User: The target is ATP-dependent DNA helicase II from Actinomycetes, possibly a single domain.

Target sequence: MKPPRAARRRHLPTSPFEPPPPAPPVKVFDVADRVTHDKYGLGRVTEVEAHAVLVDFGARTVRILAPYAKLFPL

Starting nanobody, numbered sequentially: QLQLVESGGGLVQAGGSLRLSCTASGSVSSMGWFRQGPGKEREFVASIKVKRGEAYYVDSVKGRFTISRDNAKNTLYLQMNSLKSEDTAVYYCAAFEKGKPNGYPHWGKGTRVTVSS

Backbone model:
Amino acid sequence: MKPPRAARRRHLPTSPFEPPPPAPPVKVFDVADRVTHDKYGLGRVTEVEAHAVLVDFGARTVRILAPYAKLFPL
Amino acid sequence: QLQLVESGGGLVQAGGSLRLSCTASGSVSSMGWFRQGPGKEREFVASIKVKRGEAYYVDSVKGRFTISRDNAKNTLYLQMNSLKSEDTAVYYCAAFEKGKPNGYPHWGKGTRVTVSS
Repeated sequence: MKPPRAARRRHLPTSPFEPPPPAPPVKVFDVADRVTHDKYGLGRVTEVEAHAVLVDFGARTVRILAPYAKLFPL
Repeated sequence: QLQLVESGGGLVQAGGSLRLSCTASGSVSSMGWFRQGPGKEREFVASIKVKRGEAYYVDSVKGRFTISRDNAKNTLYLQMNSLKSEDTAVYYCAAFEKGKPNGYPHWGKGTRVTVSS
């Protein structure tokens, strides 16, 4: 449960014609997670770095960079 | 050992809906749906972590497909709404066996979905 945001009286109306991009949930991976990649197929996370993960896809371990658009947790 | 049986495929007109089912013969830790269209490689569609219930979707199906699970029936579902011709594929269920963190995925035989215009 998140606390409600504090309301700000100063509103920036400069974006009423273009919605601001939503802040999507960040994909989070842990070591040993099972994953799938659009290109490499099924794999297992072997190492987690600040902005990348290493994934063992069987034939090779590949370093996949954030924001992980093609990598999905299983 | 672990077996996965898919059902619910068929022929449907664009804009229509189908619900796929996948029943597992044993305990699983995560499950997901993949599909393979004509002349294409198998691709991820949606997954759910059985313990936490977190669901993930490929962008092309977000808002149209819903993955869910019935624990009592040990069955995974994929509700597919607003179907498009590009959703035509054989849909495969995949799962990882509970208690085997290094195990390989198990696959079903697939169920065919054909979306006509």

All structures and binding effects here are computed predictions, not measurements.

Binder F96 packs against target R34 and L74, and binder N102 hydrogen-bonds to target R44. Is the F96N/N102D mutant stronger or weaker than the starting design?

Advisor: Much weaker, by prediction. No reliable pose emerges, possibly because small, polar asparagine cannot replace the ring's packing, though either substitution could be responsible.

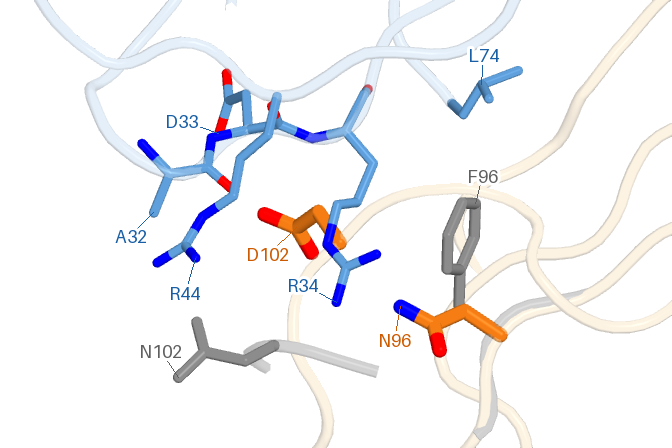
F96N and N102D near target R34, R44 and L74, with old side chains gray, new ones orange and target residues blue. Dashes in these pictures mark polar contacts in a single prediction; the text counts only contacts that most of the models share.

User: Binder Y56 rests on target P73, and binder P101's backbone hydrogen-bonds to target R34. Would Y56M/P101E leave binding unaffected?

Advisor: No, predicted binding drops sharply, with no convincing placement. Flexible methionine may be a poor substitute for a flat ring against proline, but its effect isn't isolated.

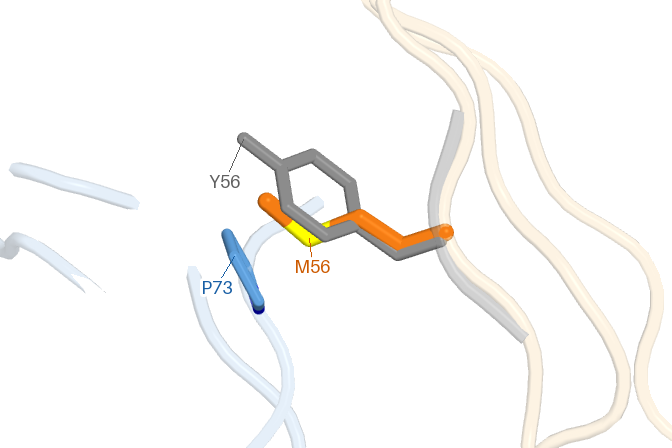
Y56M beside target P73.

User: Binder P105 contacts target L42. What would you expect from P105F plus F96Q, which removes the ring against target R34 and L74?

Advisor: Probably far weaker binding. The complex becomes uncertain. Glutamine may sacrifice nonpolar packing, while phenylalanine could crowd proline's space or alter the loop.

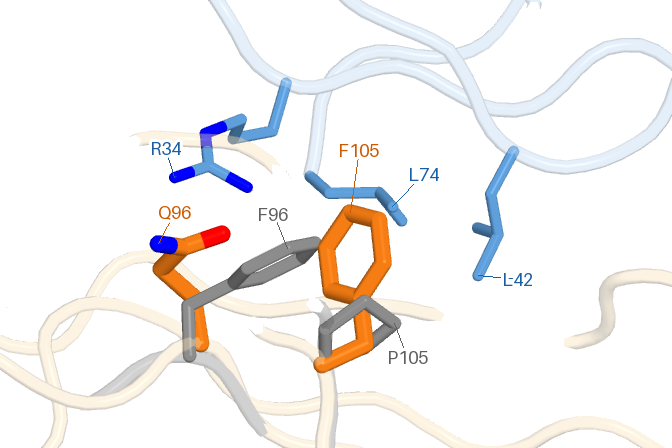
P105F and F96Q with target R34, L42 and L74.

User: Binder K49 grazes target D33, P73 and L74, and binder F96 also meets L74. Is K49I/F96D a stronger binder?

Advisor: No, it is predicted to be much weaker and lacks a dependable pose. Burying aspartate against leucine is plausibly costly, even with arginine nearby.

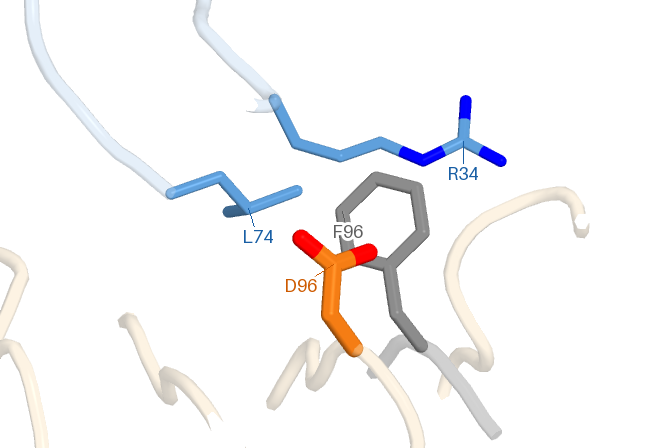
F96D beside target R34 and L74.

User: Binder K100 brushes target R34, while binder N102 bonds to target R44. Does K100V/N102Q make a better or worse binder?

Advisor: Neither; modelled binding is comparable, so the starting design remains the current lead. V100 gains a backbone hydrogen bond to target R34, while Q102 loses the R44 bond and only skims both arginines. Gain and loss may cancel.

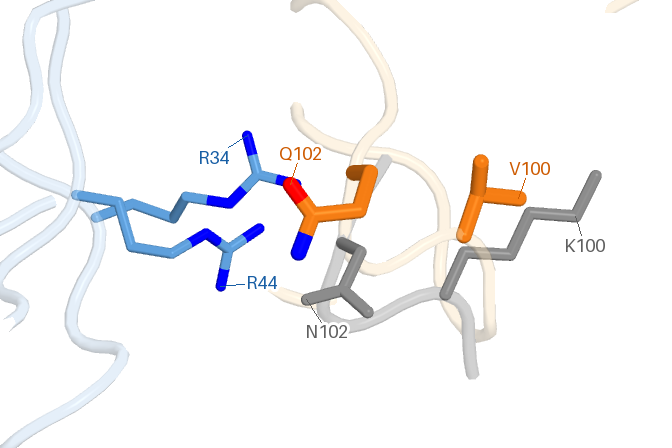
K100V and N102Q near target R34 and R44.

User: Y56W/N102E changes the residues touching target P73 and R44, respectively. True or false: it impairs recognition?

Advisor: False; predicted recognition improves, making this the current lead. W56 reaches target K27 as well as P73, and E102 hydrogen-bonds through its backbone to target R34. The larger ring probably adds packing, and negative charge may suit the nearby arginines, but neither substitution earns sole credit.

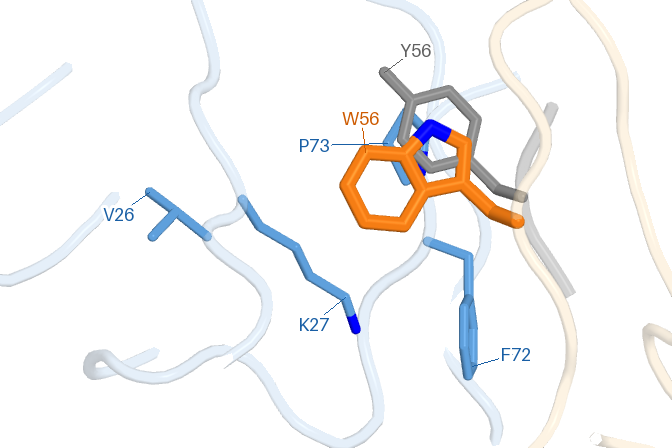
Y56W among target V26, K27, F72 and P73.

User: W56L/F96E replaces the rings against target K27 and P73, and R34 and L74. Is it stronger or weaker than the current lead?

Advisor: Far weaker in the prediction, with no trustworthy pose. Removing both aromatic surfaces likely strips away too much packing.

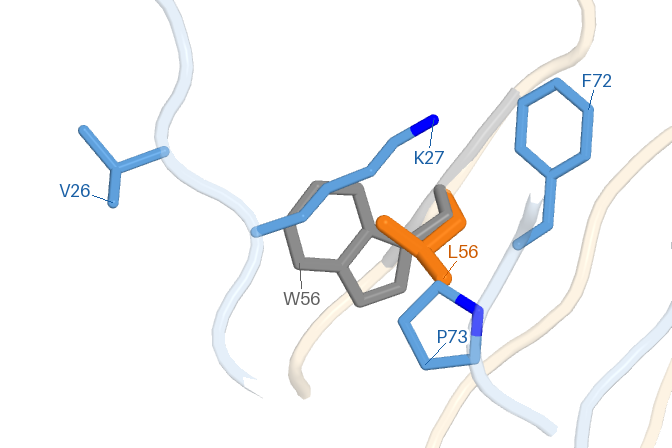
W56L near target K27 and P73, overlaid on the earlier pose.

User: Binder S47 hydrogen-bonds to target P73's backbone, and binder E102's backbone to target R34. Is binding unchanged by S47D/E102D?

Advisor: No, computed binding falls steeply, and the placement is unresolved. Aspartate cannot donate a hydrogen bond as serine's hydroxyl can, which may matter here; shortening residue 102 could also contribute.

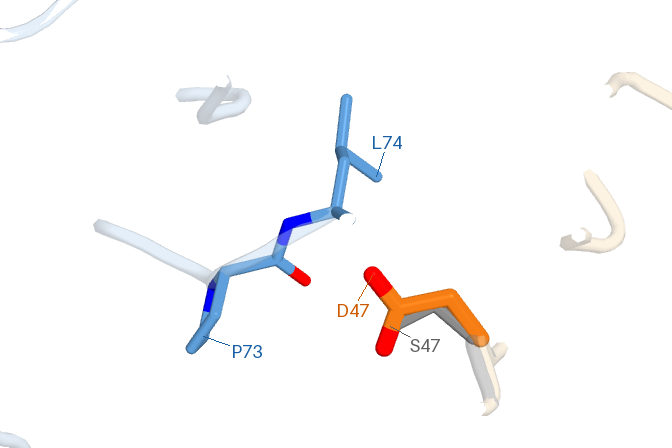
S47D beside target P73 and L74.

User: In the current lead, K49 contacts target L74 and hydrogen-bonds to its backbone, while F96 lies against target R34 and L74. What should K49E/F96L do?

Advisor: Probably weaken binding. L96 keeps both partners, but E49 makes no lasting contact and the pose shifts. Binder S30 gains a bond to target L74's backbone, and binder Y104 and P105 gain packing against target R34 and L74, respectively. Meanwhile, binder F44 leaves L74 and binder P101 loses its R34 bond. Leucine's nonpolar character may preserve docking, but the gains apparently don't cover the losses.

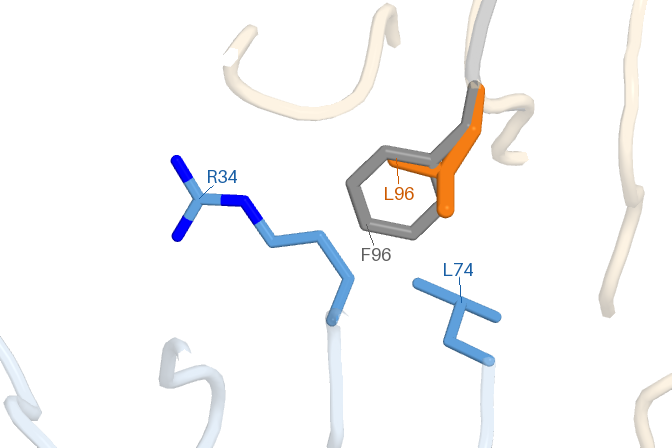
F96L with target R34 and L74, the old binder overlaid on the new pose.

User: K49F/F96D replaces those same two neighbors of target L74. Does it bind more strongly than the current lead?

Advisor: No, much weaker binding is expected. No credible pose appears, as with the earlier F96D mutant, casting suspicion on aspartate, although both also lose binder K49.

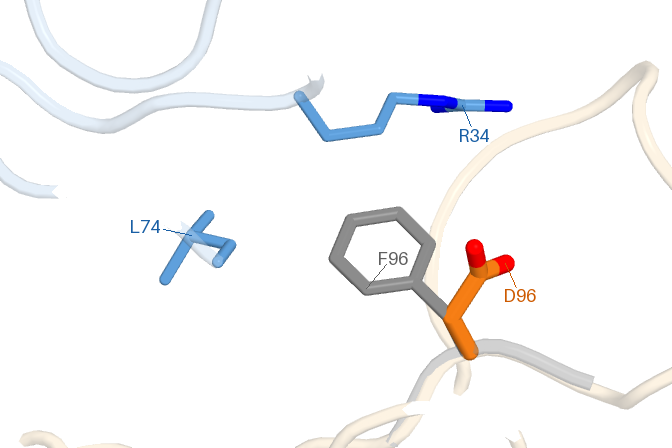
F96D near target R34 and L74, overlaid on the earlier pose.

User: Binder W56 covers target K27 and P73, and binder P105 meets target L42. Is W56Y/P105G better or worse?

Advisor: Far worse, by prediction, with no settled arrangement. Tyrosine supports docking in the starting design, so glycine may contribute by removing packing and loosening the loop.

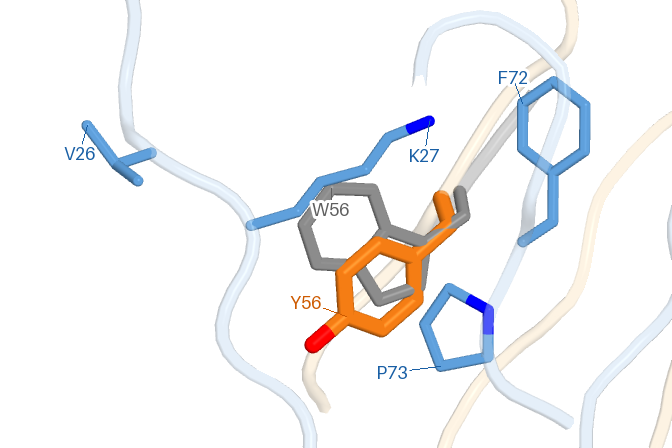
W56Y among target V26, K27, F72 and P73.

User: S47M/E102W replaces residues hydrogen-bonded to target P73 and R34. It would impair recognition: true?

Advisor: True, modelled recognition suffers. M47 lies against target P73 and L74 without serine's hydrogen bond, and W102 only grazes target R34 and R44. Binder P101 and G103 also lose their backbone bonds to R34, suggesting that added bulk cannot replace this polar network.

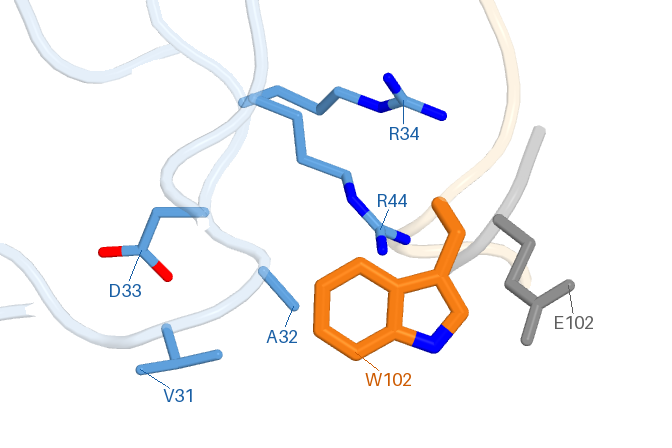
E102W near target R34 and R44.

User: W56Y/F96K shrinks the ring on target K27 and P73 and removes the one on R34 and L74. Stronger or weaker?

Advisor: Predicted to be much weaker, without a reliable complex. Lysine plausibly loses packing while bringing positive charge beside target R34.

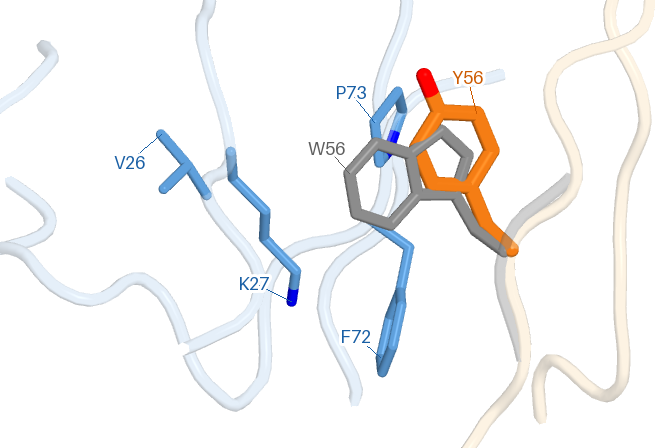
W56Y near target K27 and P73, overlaid on the earlier pose.

User: Binder K98 has no consistent target contact, and binder G103's backbone bonds to target R34. Would K98L/N-for-G at 103, that is K98L/G103N, leave binding unaffected?

Advisor: No, predicted binding rises, and this becomes the current lead. N103 and the backbone of binder E102 gain hydrogen bonds to target R44, while binder positions 101 and 103 lose theirs to R34. Engaging R44 may help. L98 also lacks a steady partner, so contacts don't explain any contribution from it.

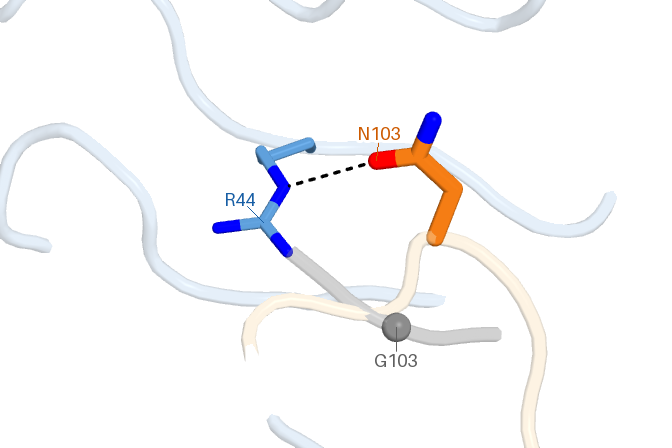
G103N beside target R44.

User: Binder P101 now only skims target R34 and R44, and binder N103 bonds to R44. What would you expect from P101D/N103G?

Advisor: Probably stronger binding, so it becomes the current lead. D101 forms salt bridges with both target arginines. The restored G103 hardly reaches R44, and binder E102 loses its backbone bond there, so charge pairing likely outweighs the lost hydrogen bonds.

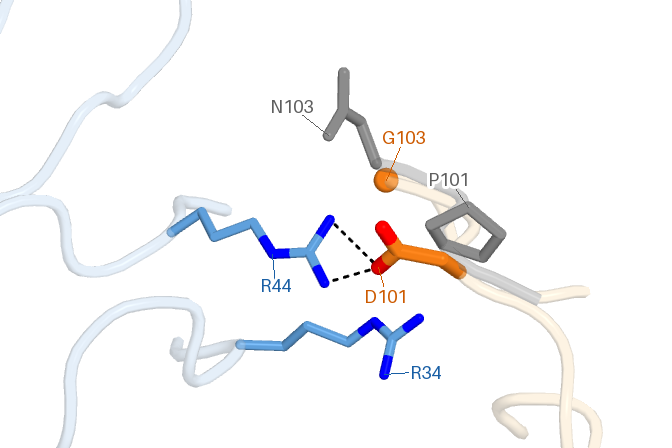
P101D and N103G with target R34 and R44.

User: Binder S30 lightly touches target L74, and binder W56 now spans target P25, K27 and P73. Is S30T/W56S stronger than the current lead?

Advisor: No, computed binding is far weaker, with no clear pose. S30T is conservative, so losing tryptophan's broad surface seems the likelier cause.

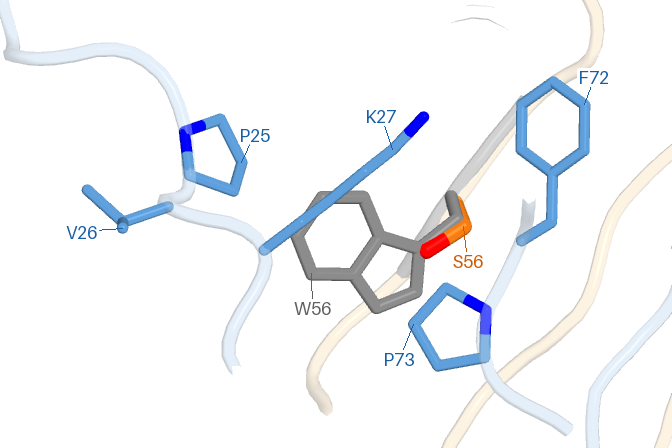
W56S near target P25, K27 and P73.

User: S30F/W56L alters those same contacts. Is that a better or worse binder?

Advisor: A much worse one, as modelled, and docking is again uncertain. Leucine is nonpolar but probably too small to span that patch; phenylalanine might also crowd target L74.

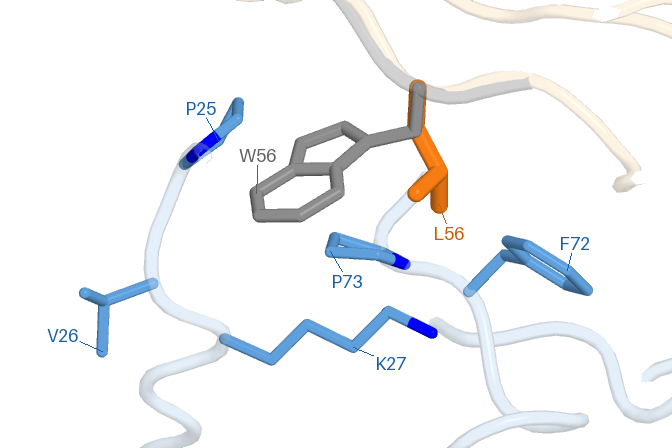
W56L near target P25, K27 and P73.

User: Which design is best overall?

Advisor: The one carrying Y56W, K98L, P101D and N102E. It is predicted to bind far better than the starting design, with moderate confidence in its interface.

Final sequence: QLQLVESGGGLVQAGGSLRLSCTASGSVSSMGWFRQGPGKEREFVASIKVKRGEAWYVDSVKGRFTISRDNAKNTLYLQMNSLKSEDTAVYYCAAFELGKDEGYPHWGKGTRVTVSS

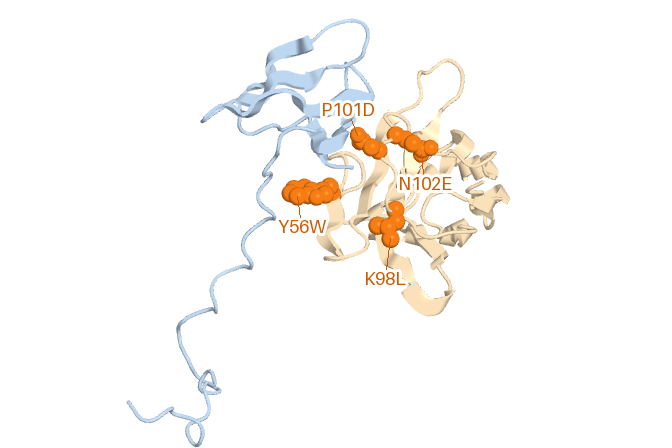
The final complex, with the target pale blue, the binder pale orange and side chains differing from the start as orange spheres.

User: What does this target want from a binder?

Advisor: The predictions favor aromatic packing: binder W56 across target P25, K27 and P73, and binder F96 against target R34 and L74. Binder F34 and F44, never varied, both cover target T36 and L74, while binder P105 meets target L42.

They also favor hydrogen-bond donors at binder S47 and K49 for the backbone of target P73 and L74, and an acidic loop, with binder D101 pairing with target R34 and R44 while the backbones of binder K100 and E102 hold R34.

They argue against polar or charged residues at binder position 96, nonaromatic ones at 56, and replacing S47 or P105. Because every mutant pairs two substitutions, these individual preferences remain inferences.